# Reading a nanobody's interface with a bacterial thioesterase

The target is a bacterial thioesterase: MFVSEVKVRGYHLDIYQHVNNARYLEFLEEARWSFFEQYPLVQTVHKSNYAFVLVNININYRRPAFVNEVIEIRTQVSRIGNRSCTIHQALVLKGTDTLVADADVTFCVLDQDQHVAVPIEGDIRELLTTMSSKDS

The starting nanobody, numbered sequentially along its chain: QVQLQESGGGLVQPGGSLRLSCAASGFTVSLSLMSWVRQAPGEGREWVSSIIRISGTTYYADSVKGRFTIARDNVKNTLYLLMDSLKSDDTAVYYCARYKGPFGGRPSWGQGTQVTVSS

Predicted structure:
Amino acid sequence: MFVSEVKVRGYHLDIYQHVNNARYLEFLEEARWSFFEQYPLVQTVHKSNYAFVLVNININYRRPAFVNEVIEIRTQVSRIGNRSCTIHQALVLKGTDTLVADADVTFCVLDQDQHVAVPIEGDIRELLTTMSSKDS
Amino acid sequence: QVQLQESGGGLVQPGGSLRLSCAASGFTVSLSLMSWVRQAPGEGREWVSSIIRISGTTYYADSVKGRFTIARDNVKNTLYLLMDSLKSDDTAVYYCARYKGPFGGRPSWGQGTQVTVSS
């Protein structure tokens, strides 16, 4: 499980003084960037001329987030399937067990030359397996 | 609009040097995963080098490691590939690529610049 943080700023808020729903997706994306930057993503994916393609985000908004709150974003690989992989992300108020939002982010691997999804195997599967290592 | 414009290619003798440039607009180079990719005639694309957003950590293909240097100029919003000790095997069209996100699919590409290494 990888942990990163975001502090809610005034520019994250909508006219209702809550974090805009689209901002949560941006928080999740930044956390996934930070997570993948801990691993040799570029070497593994680009050598094969493959790309990760997001196919689904299922997000649940549990409570609003307000200015100056610090959100801890917990990111982990939750499932490695034959042709898809799921990342689970939980947004928690730092220092508490209060869940602000949670999401399942599903992606596949695209062969960029043939424009088709490919099975998750070989070096890609080894990378994702390493990223799913328990640190319990 | 995302635009990438490569330049600096040309004809050079073995052992020579070139600097490729990629002028970018519509996005910030230092906030993106940027790569150089090359394609020789009749071959698939070959990844050459990448620079990670923000931190600037660099990665190189084994075939160019120690000879090529990827760099960026955040003021000019420009990506560079400094190529030294060029070999005939380096002959290719070189493309600049920008990746939208870790799961963003296909990158944005420039038009490419031709590098030819011959005696």

Every structure here, and every gain, loss or tie in binding, is a computational estimate rather than a measurement.

## CDR2 and the tip of CDR3

Take two swaps in the binder's CDR2, S to D at position 50 and I to R at position 54. S50 grazes target V42 and H46, while I54 has no steady contact. Should we expect tighter or looser binding?

Prediction: Much tighter, and this mutant becomes the parent, the design on which further swaps are made. D50 hydrogen-bonds to target Q43 and H46, and R54 brushes target E30. Binder Y99 gains a hydrogen bond to target Q112, while binder W47 leaves target V42. The carboxylate's new bonds are a likely source of the gain, though either swap may contribute.

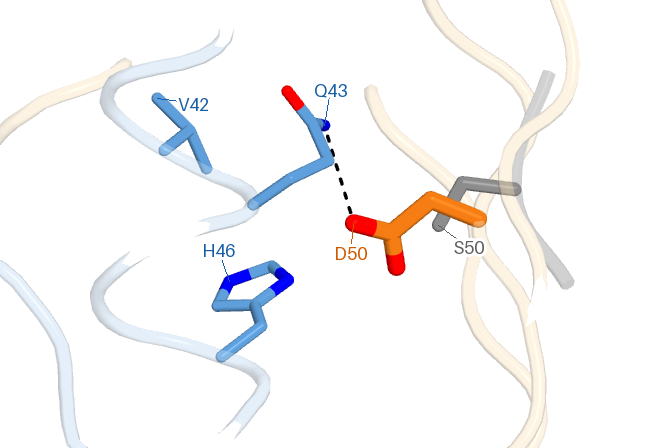
S to D at position 50 beside target V42, Q43 and H46, with the old side chain gray, the new one orange and target residues blue. In every panel, a dashed line is a polar contact in that particular model; a bond that most other predictions lack is treated as absent in the text.

Now try S to N at position 55 in CDR2 and G to L at position 104 in CDR3. S55 has no steady partner, and G104 skims target F52. Is predicted binding preserved?

Prediction: No, it is reduced, and the parent stays. N55 remains free and L104 brushes target E29. Binder R106 loses target H115, while binder R45 gains a backbone hydrogen bond to target N49. These contacts do not clearly explain the drop.

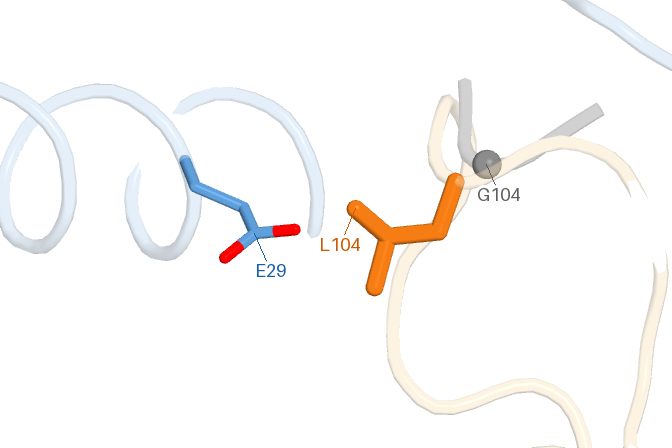
G to L at position 104, with target E29.

Consider Y to A at position 59 in CDR2 and F to Y at position 103 in CDR3. Y59 rests on target Q43. F103 nestles among target R32, F36, F52, L54, I87, V105 and F107, with a backbone hydrogen bond to L54. Do the swaps reduce predicted affinity?

Prediction: Yes, they reduce it. A59 still meets target Q43, although binder D50 loses its bond there. Y103 hydrogen-bonds to target E29 and lies against only E29 and L54. Its hydroxyl may suit the largely nonpolar pocket poorly, but the swap at 59 could share the cost.

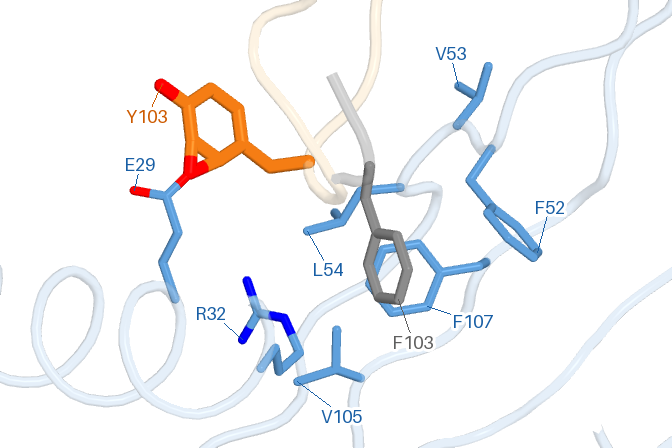
F to Y at position 103, with target E29, R32, F52, L54 and F107.

Next come G to I at position 101 and P to N at position 102, both in CDR3. G101 lightly touches target E29 and W33, and P102 sits against W33. Is predicted affinity enhanced over the parent?

Prediction: No, it is greatly diminished. I101 leans on target W33 and F36, and N102 hydrogen-bonds to target E29, but binder F103 loses target R32, F36 and F52. Glycine and proline favor tight turns, so replacing them may distort the loop that presents F103.

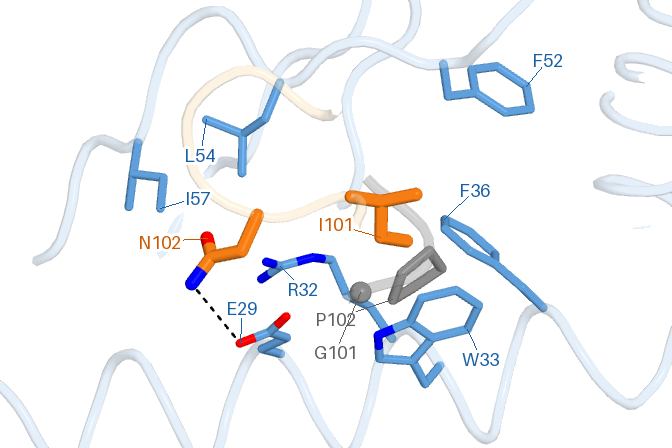
G to I at position 101 and P to N at position 102 near target E29, W33 and F36, with the old binder laid onto the new pose.

## CDR1 and the flank of CDR3

Take L to E at position 31 in CDR1 and P to A at position 107 in CDR3. L31 makes no steady contact, and P107 grazes target Q112. Which way does predicted affinity shift?

Prediction: Neither way; it is about unchanged, and the parent stays. E31 is still free, and A107 still grazes target Q112. Binder P102 gains target F36 while binder R106 loses target H115, which suggests that the H115 contact is dispensable.

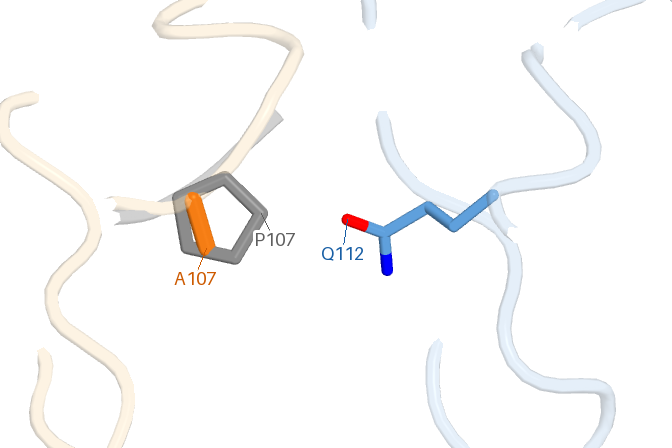
P to A at position 107, with target Q112.

Combine L to E at position 31 with L to G at position 33, also in CDR1, and R to G at position 54. L31 is free, L33 rests on target W33, and R54 brushes target E30. Is modelled binding tighter or looser?

Prediction: Much looser. G33 hardly reaches target W33, and E31 and G54 hold nothing steadily. Binder P102 gains target F36, but binder Y99, F103 and R106 lose contacts with target Q112, V105 and H115, respectively. Since E31 appears tolerated, the glycines are the likelier cause, removing nonpolar surface and a positive charge.

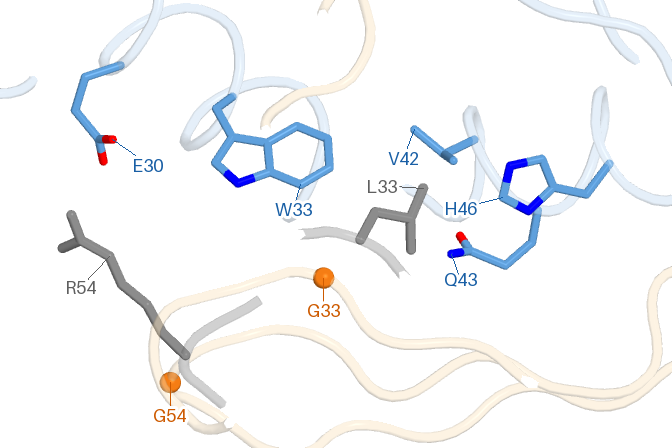
L to G at position 33 and R to G at position 54, with target E30, W33, V42 and H46.

Now join L to E at position 31 with G to E at position 104 and G to P at position 105. L31 is free, G104 skims target F52, and G105 shares a backbone hydrogen bond with F52. Is predicted binding preserved?

Prediction: Preserved and improved, so this mutant is the new parent. E31 stays free, E104 skims target F52, and P105 settles against target V53. Binder W47, Y59 and P102 gain target Q43, P40 and F36, respectively. The backbone bonds to target F52 and L54 go, as do binder Y99's bond to target Q112 and binder F103's contact with target V105. Proline may compensate by stiffening the loop and adding nonpolar contact, though its effect is not isolated.

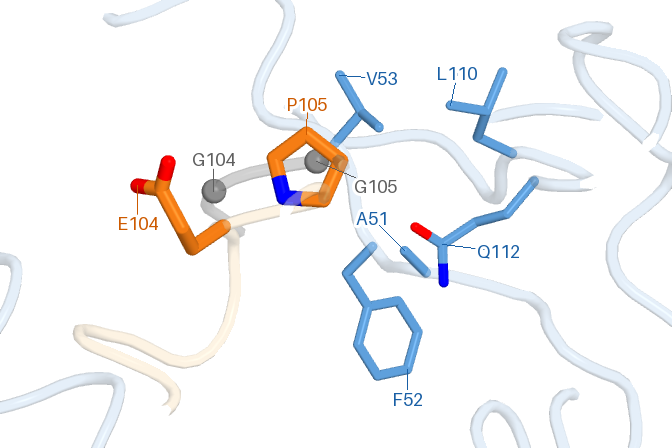
G to E at position 104 and G to P at position 105, with target A51, F52 and V53.

## The target's helical face

Consider L to V at position 33, D to E at position 50 and F to Y at position 103. L33 touches target W33, D50 bonds to target Q43 and H46, and F103 lies among target R32, F36, F52, L54 and F107. Do these swaps reduce predicted affinity?

Prediction: Yes, sharply. Yet all three keep their partners, E50 adds packing against target Q43 and H46, and Y103 adds a hydrogen bond to target R32. The contacts do not explain the loss; burying a hydroxyl or fitting a longer acid may carry a hidden cost.

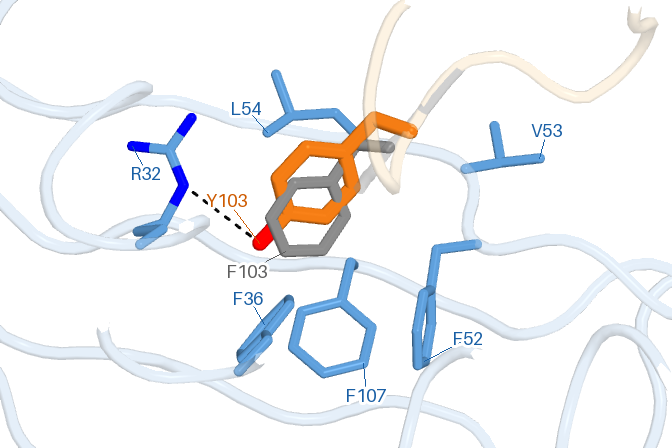
F to Y at position 103, with target R32, F36, F52, L54 and F107.

Try R to V at position 54 and Y to H at position 59. In this parent, R54 forms a salt bridge with target E30, and Y59 lies against target P40 and Q43. Does the mutant show enhanced predicted affinity?

Prediction: No, it is greatly diminished. The mutant has no reliable modelled position on the target, so we cannot read its contacts. Valine cannot form the salt bridge and histidine offers a smaller ring; either might matter.

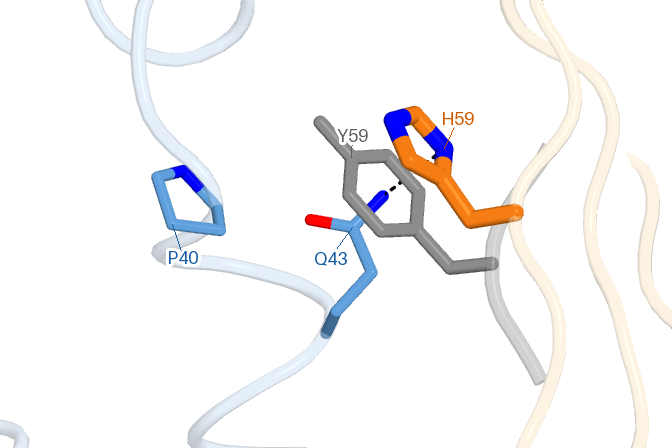
Y to H at position 59, with target P40 and Q43.

Take D to S at position 50 and I to T at position 52, both in CDR2. D50 bonds to target Q43 and H46, and I52 leans on target E37. In which direction does predicted affinity move?

Prediction: Steeply downward. S50 only grazes target H46 and T52 has no steady partner, although binder L33 picks up target V42. This fits a role for the aspartate's hydrogen bonds, though the lost isoleucine packing may also count.

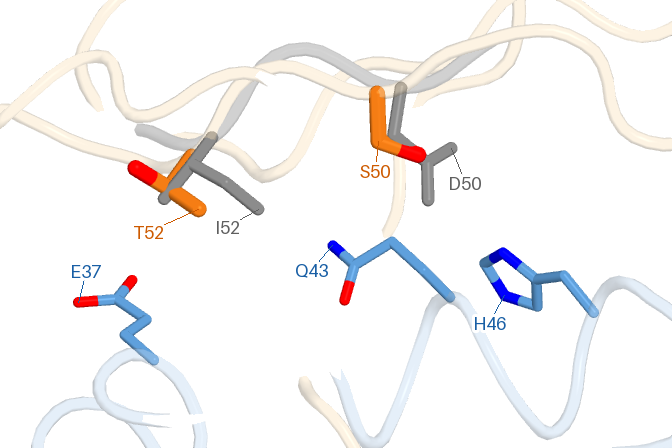
D to S at position 50 and I to T at position 52, with target E37, Q43 and H46.

Combine D to S at position 50, G to S at position 101 and P to G at position 105. D50 bonds to target Q43 and H46, G101 skims target E29 and W33, and P105 meets target V53. Do you expect tighter or looser binding?

Prediction: Far looser, with no dependable arrangement of the complex. Losing the carboxylate while making CDR3 more flexible at 105 may weaken two parts of the interface at once.

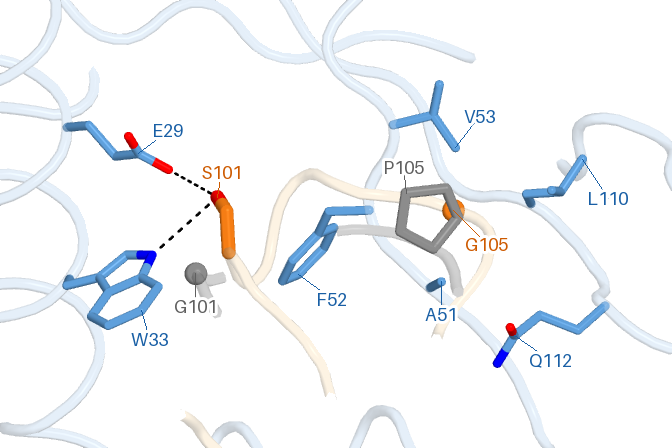
G to S at position 101 and P to G at position 105, with target E29, W33, F52 and V53.

Next are I to K at position 52 and Y to F at position 59. I52 rests on target E37, and Y59 on target P40 and Q43. Is predicted binding preserved?

Prediction: No, it is reduced. K52 hydrogen-bonds to the backbone of target E37 without forming a salt bridge. F59 keeps target Q43 but loses P40, and binder W47 leaves target Q43. The new bond apparently fails to repay the lost packing.

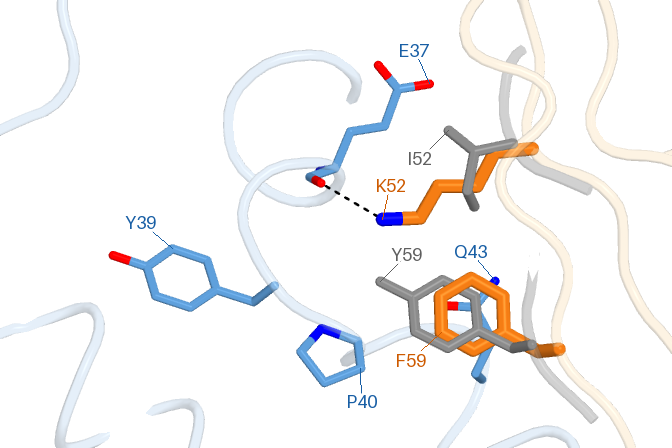
I to K at position 52 and Y to F at position 59, with target E37, P40 and Q43.

Consider S to R at position 35 in CDR1, with R to H at position 53 and R to F at position 54 in CDR2. S35 grazes target H46. R53 lies against target W33 and forms salt bridges with target E30 and E37, while R54 also pairs with E30. Do the swaps lower predicted affinity?

Prediction: Yes, greatly, and the binder's placement becomes uncertain. Removing both arginines plausibly spoils the charge match with this acidic patch, although the bulk at 35 could also interfere.

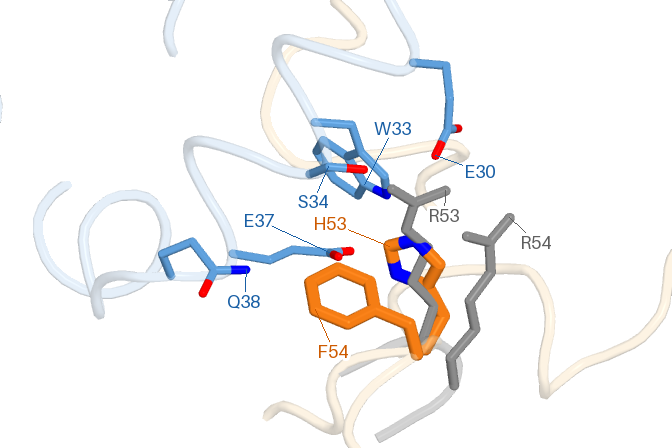
R to H at position 53 and R to F at position 54 near target E30, W33 and E37, with the mutant laid onto the parent's pose.

Try D to I at position 50, I to M at position 52 and F to R at position 103. D50 bonds to target Q43 and H46, I52 touches target E37, and F103 occupies the pocket around target F36 and F52. Is predicted affinity enhanced?

Prediction: No, it is much diminished, and the binder docks differently. I50 meets target P40, M52 meets target D123, E126 and L127, and R103 just reaches target K134 and D135. Putting a nonpolar group at a polar site and a charge at a nonpolar one probably undermines the original fit.

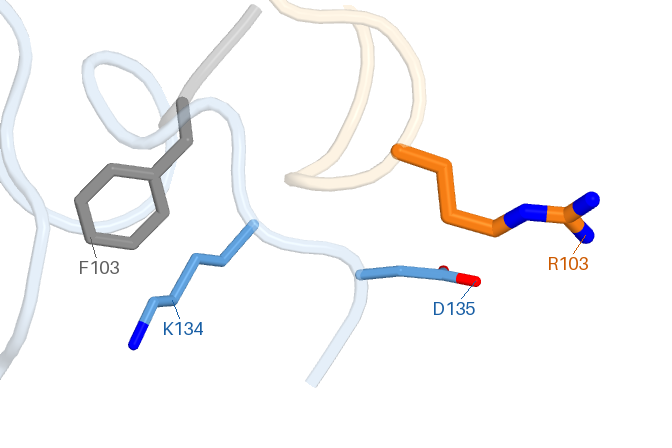
F to R at position 103 near target K134 and D135, with the old binder laid onto the new pose.

## Around target H46, Q112 and V53

Take S to Y at position 35 and, in CDR3, R to A at position 106. S35 brushes target H46, and R106 brushes target Q112. Which way should affinity shift?

Prediction: Far downward, leaving no trustworthy pose. Such light contacts explain little. Both mutants with a large residue at 35 fare badly, which suggests limited room, but each carries other swaps.

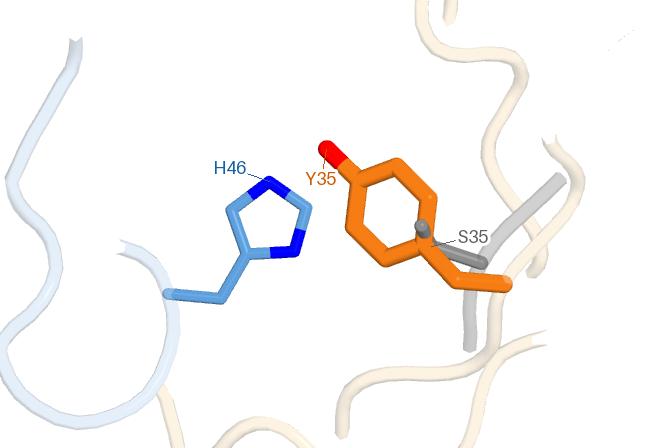
S to Y at position 35, with target H46.

Now consider Y to H at position 59, G to V at position 101 and P to L at position 105. Y59 lies against target P40 and Q43, G101 skims target E29 and W33, and P105 meets target V53. Is computed binding tighter or looser?

Prediction: Much looser, and the complex is too uncertain to assign contacts. Valine and leucine may disfavor the loop shape that glycine and proline allow, and H59 again accompanies a large loss.

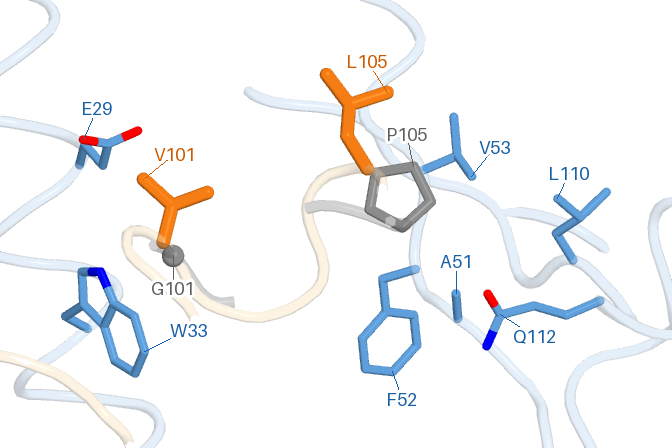
G to V at position 101 and P to L at position 105, with target E29, W33, F52 and V53.

Try R to F at position 53, Y to S at position 59 and P to M at position 105. R53 pairs with target E30 and E37 and rests on W33, Y59 covers target P40 and Q43, and P105 touches target V53. Is predicted binding preserved?

Prediction: No, it is greatly reduced, and no convincing docking emerges. The mutant gives up a charge, the ring at 59 and a backbone restraint, any of which might contribute.

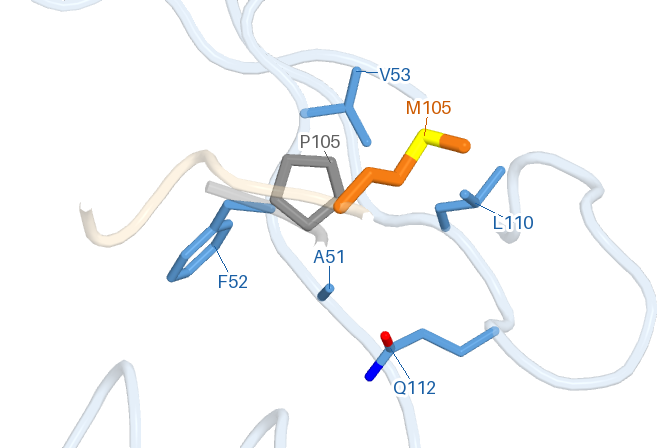
P to M at position 105, with target A51, F52 and V53.

## What the target wants

The best design overall carries E31, D50, R54, E104 and P105. It is predicted to bind far better than the start, with moderate confidence in its modelled interface.

Its sequence: QVQLQESGGGLVQPGGSLRLSCAASGFTVSESLMSWVRQAPGEGREWVSDIIRRSGTTYYADSVKGRFTIARDNVKNTLYLLMDSLKSDDTAVYYCARYKGPFEPRPSWGQGTQVTVSS

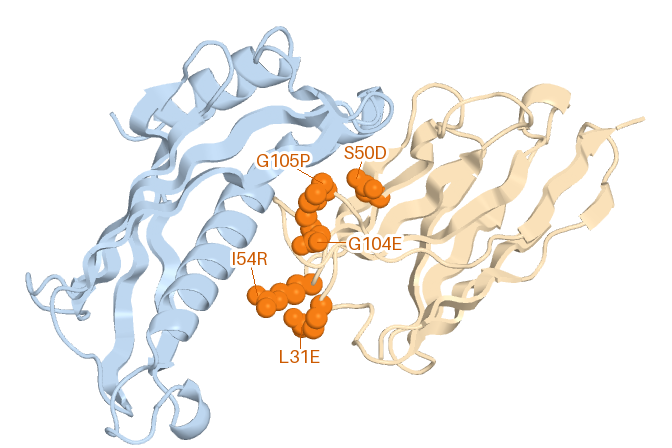
The whole final complex, with the target pale blue, the binder pale orange and side chains that differ from the start as orange spheres.

Because the swaps come in groups, preferences at single positions are inferences. Along the target's helices, the predictions favor a short acid at binder position 50 for target Q43 and H46, and arginines at 53 and 54 for the acidic patch of target E30 and E37. Nonpolar and aromatic side chains support these bonds: binder L33 on target W33, binder I52 on target E37, binder Y59 on target P40 and Q43, and binder W47 and Y99 on target H46.

In CDR3, the predictions favor phenylalanine at 103 for the pocket of target R32, F36, F52, L54 and F107, presented by a loop with binder G101, P102 and P105. Binder positions 31 and 104 appear to accept glutamate. The predictions disfavor a hydroxyl or charge at 103, bulk at 35, smaller side chains at 33 or 59, and replacing D50, I52, the CDR2 arginines or the residues that shape the loop around F103.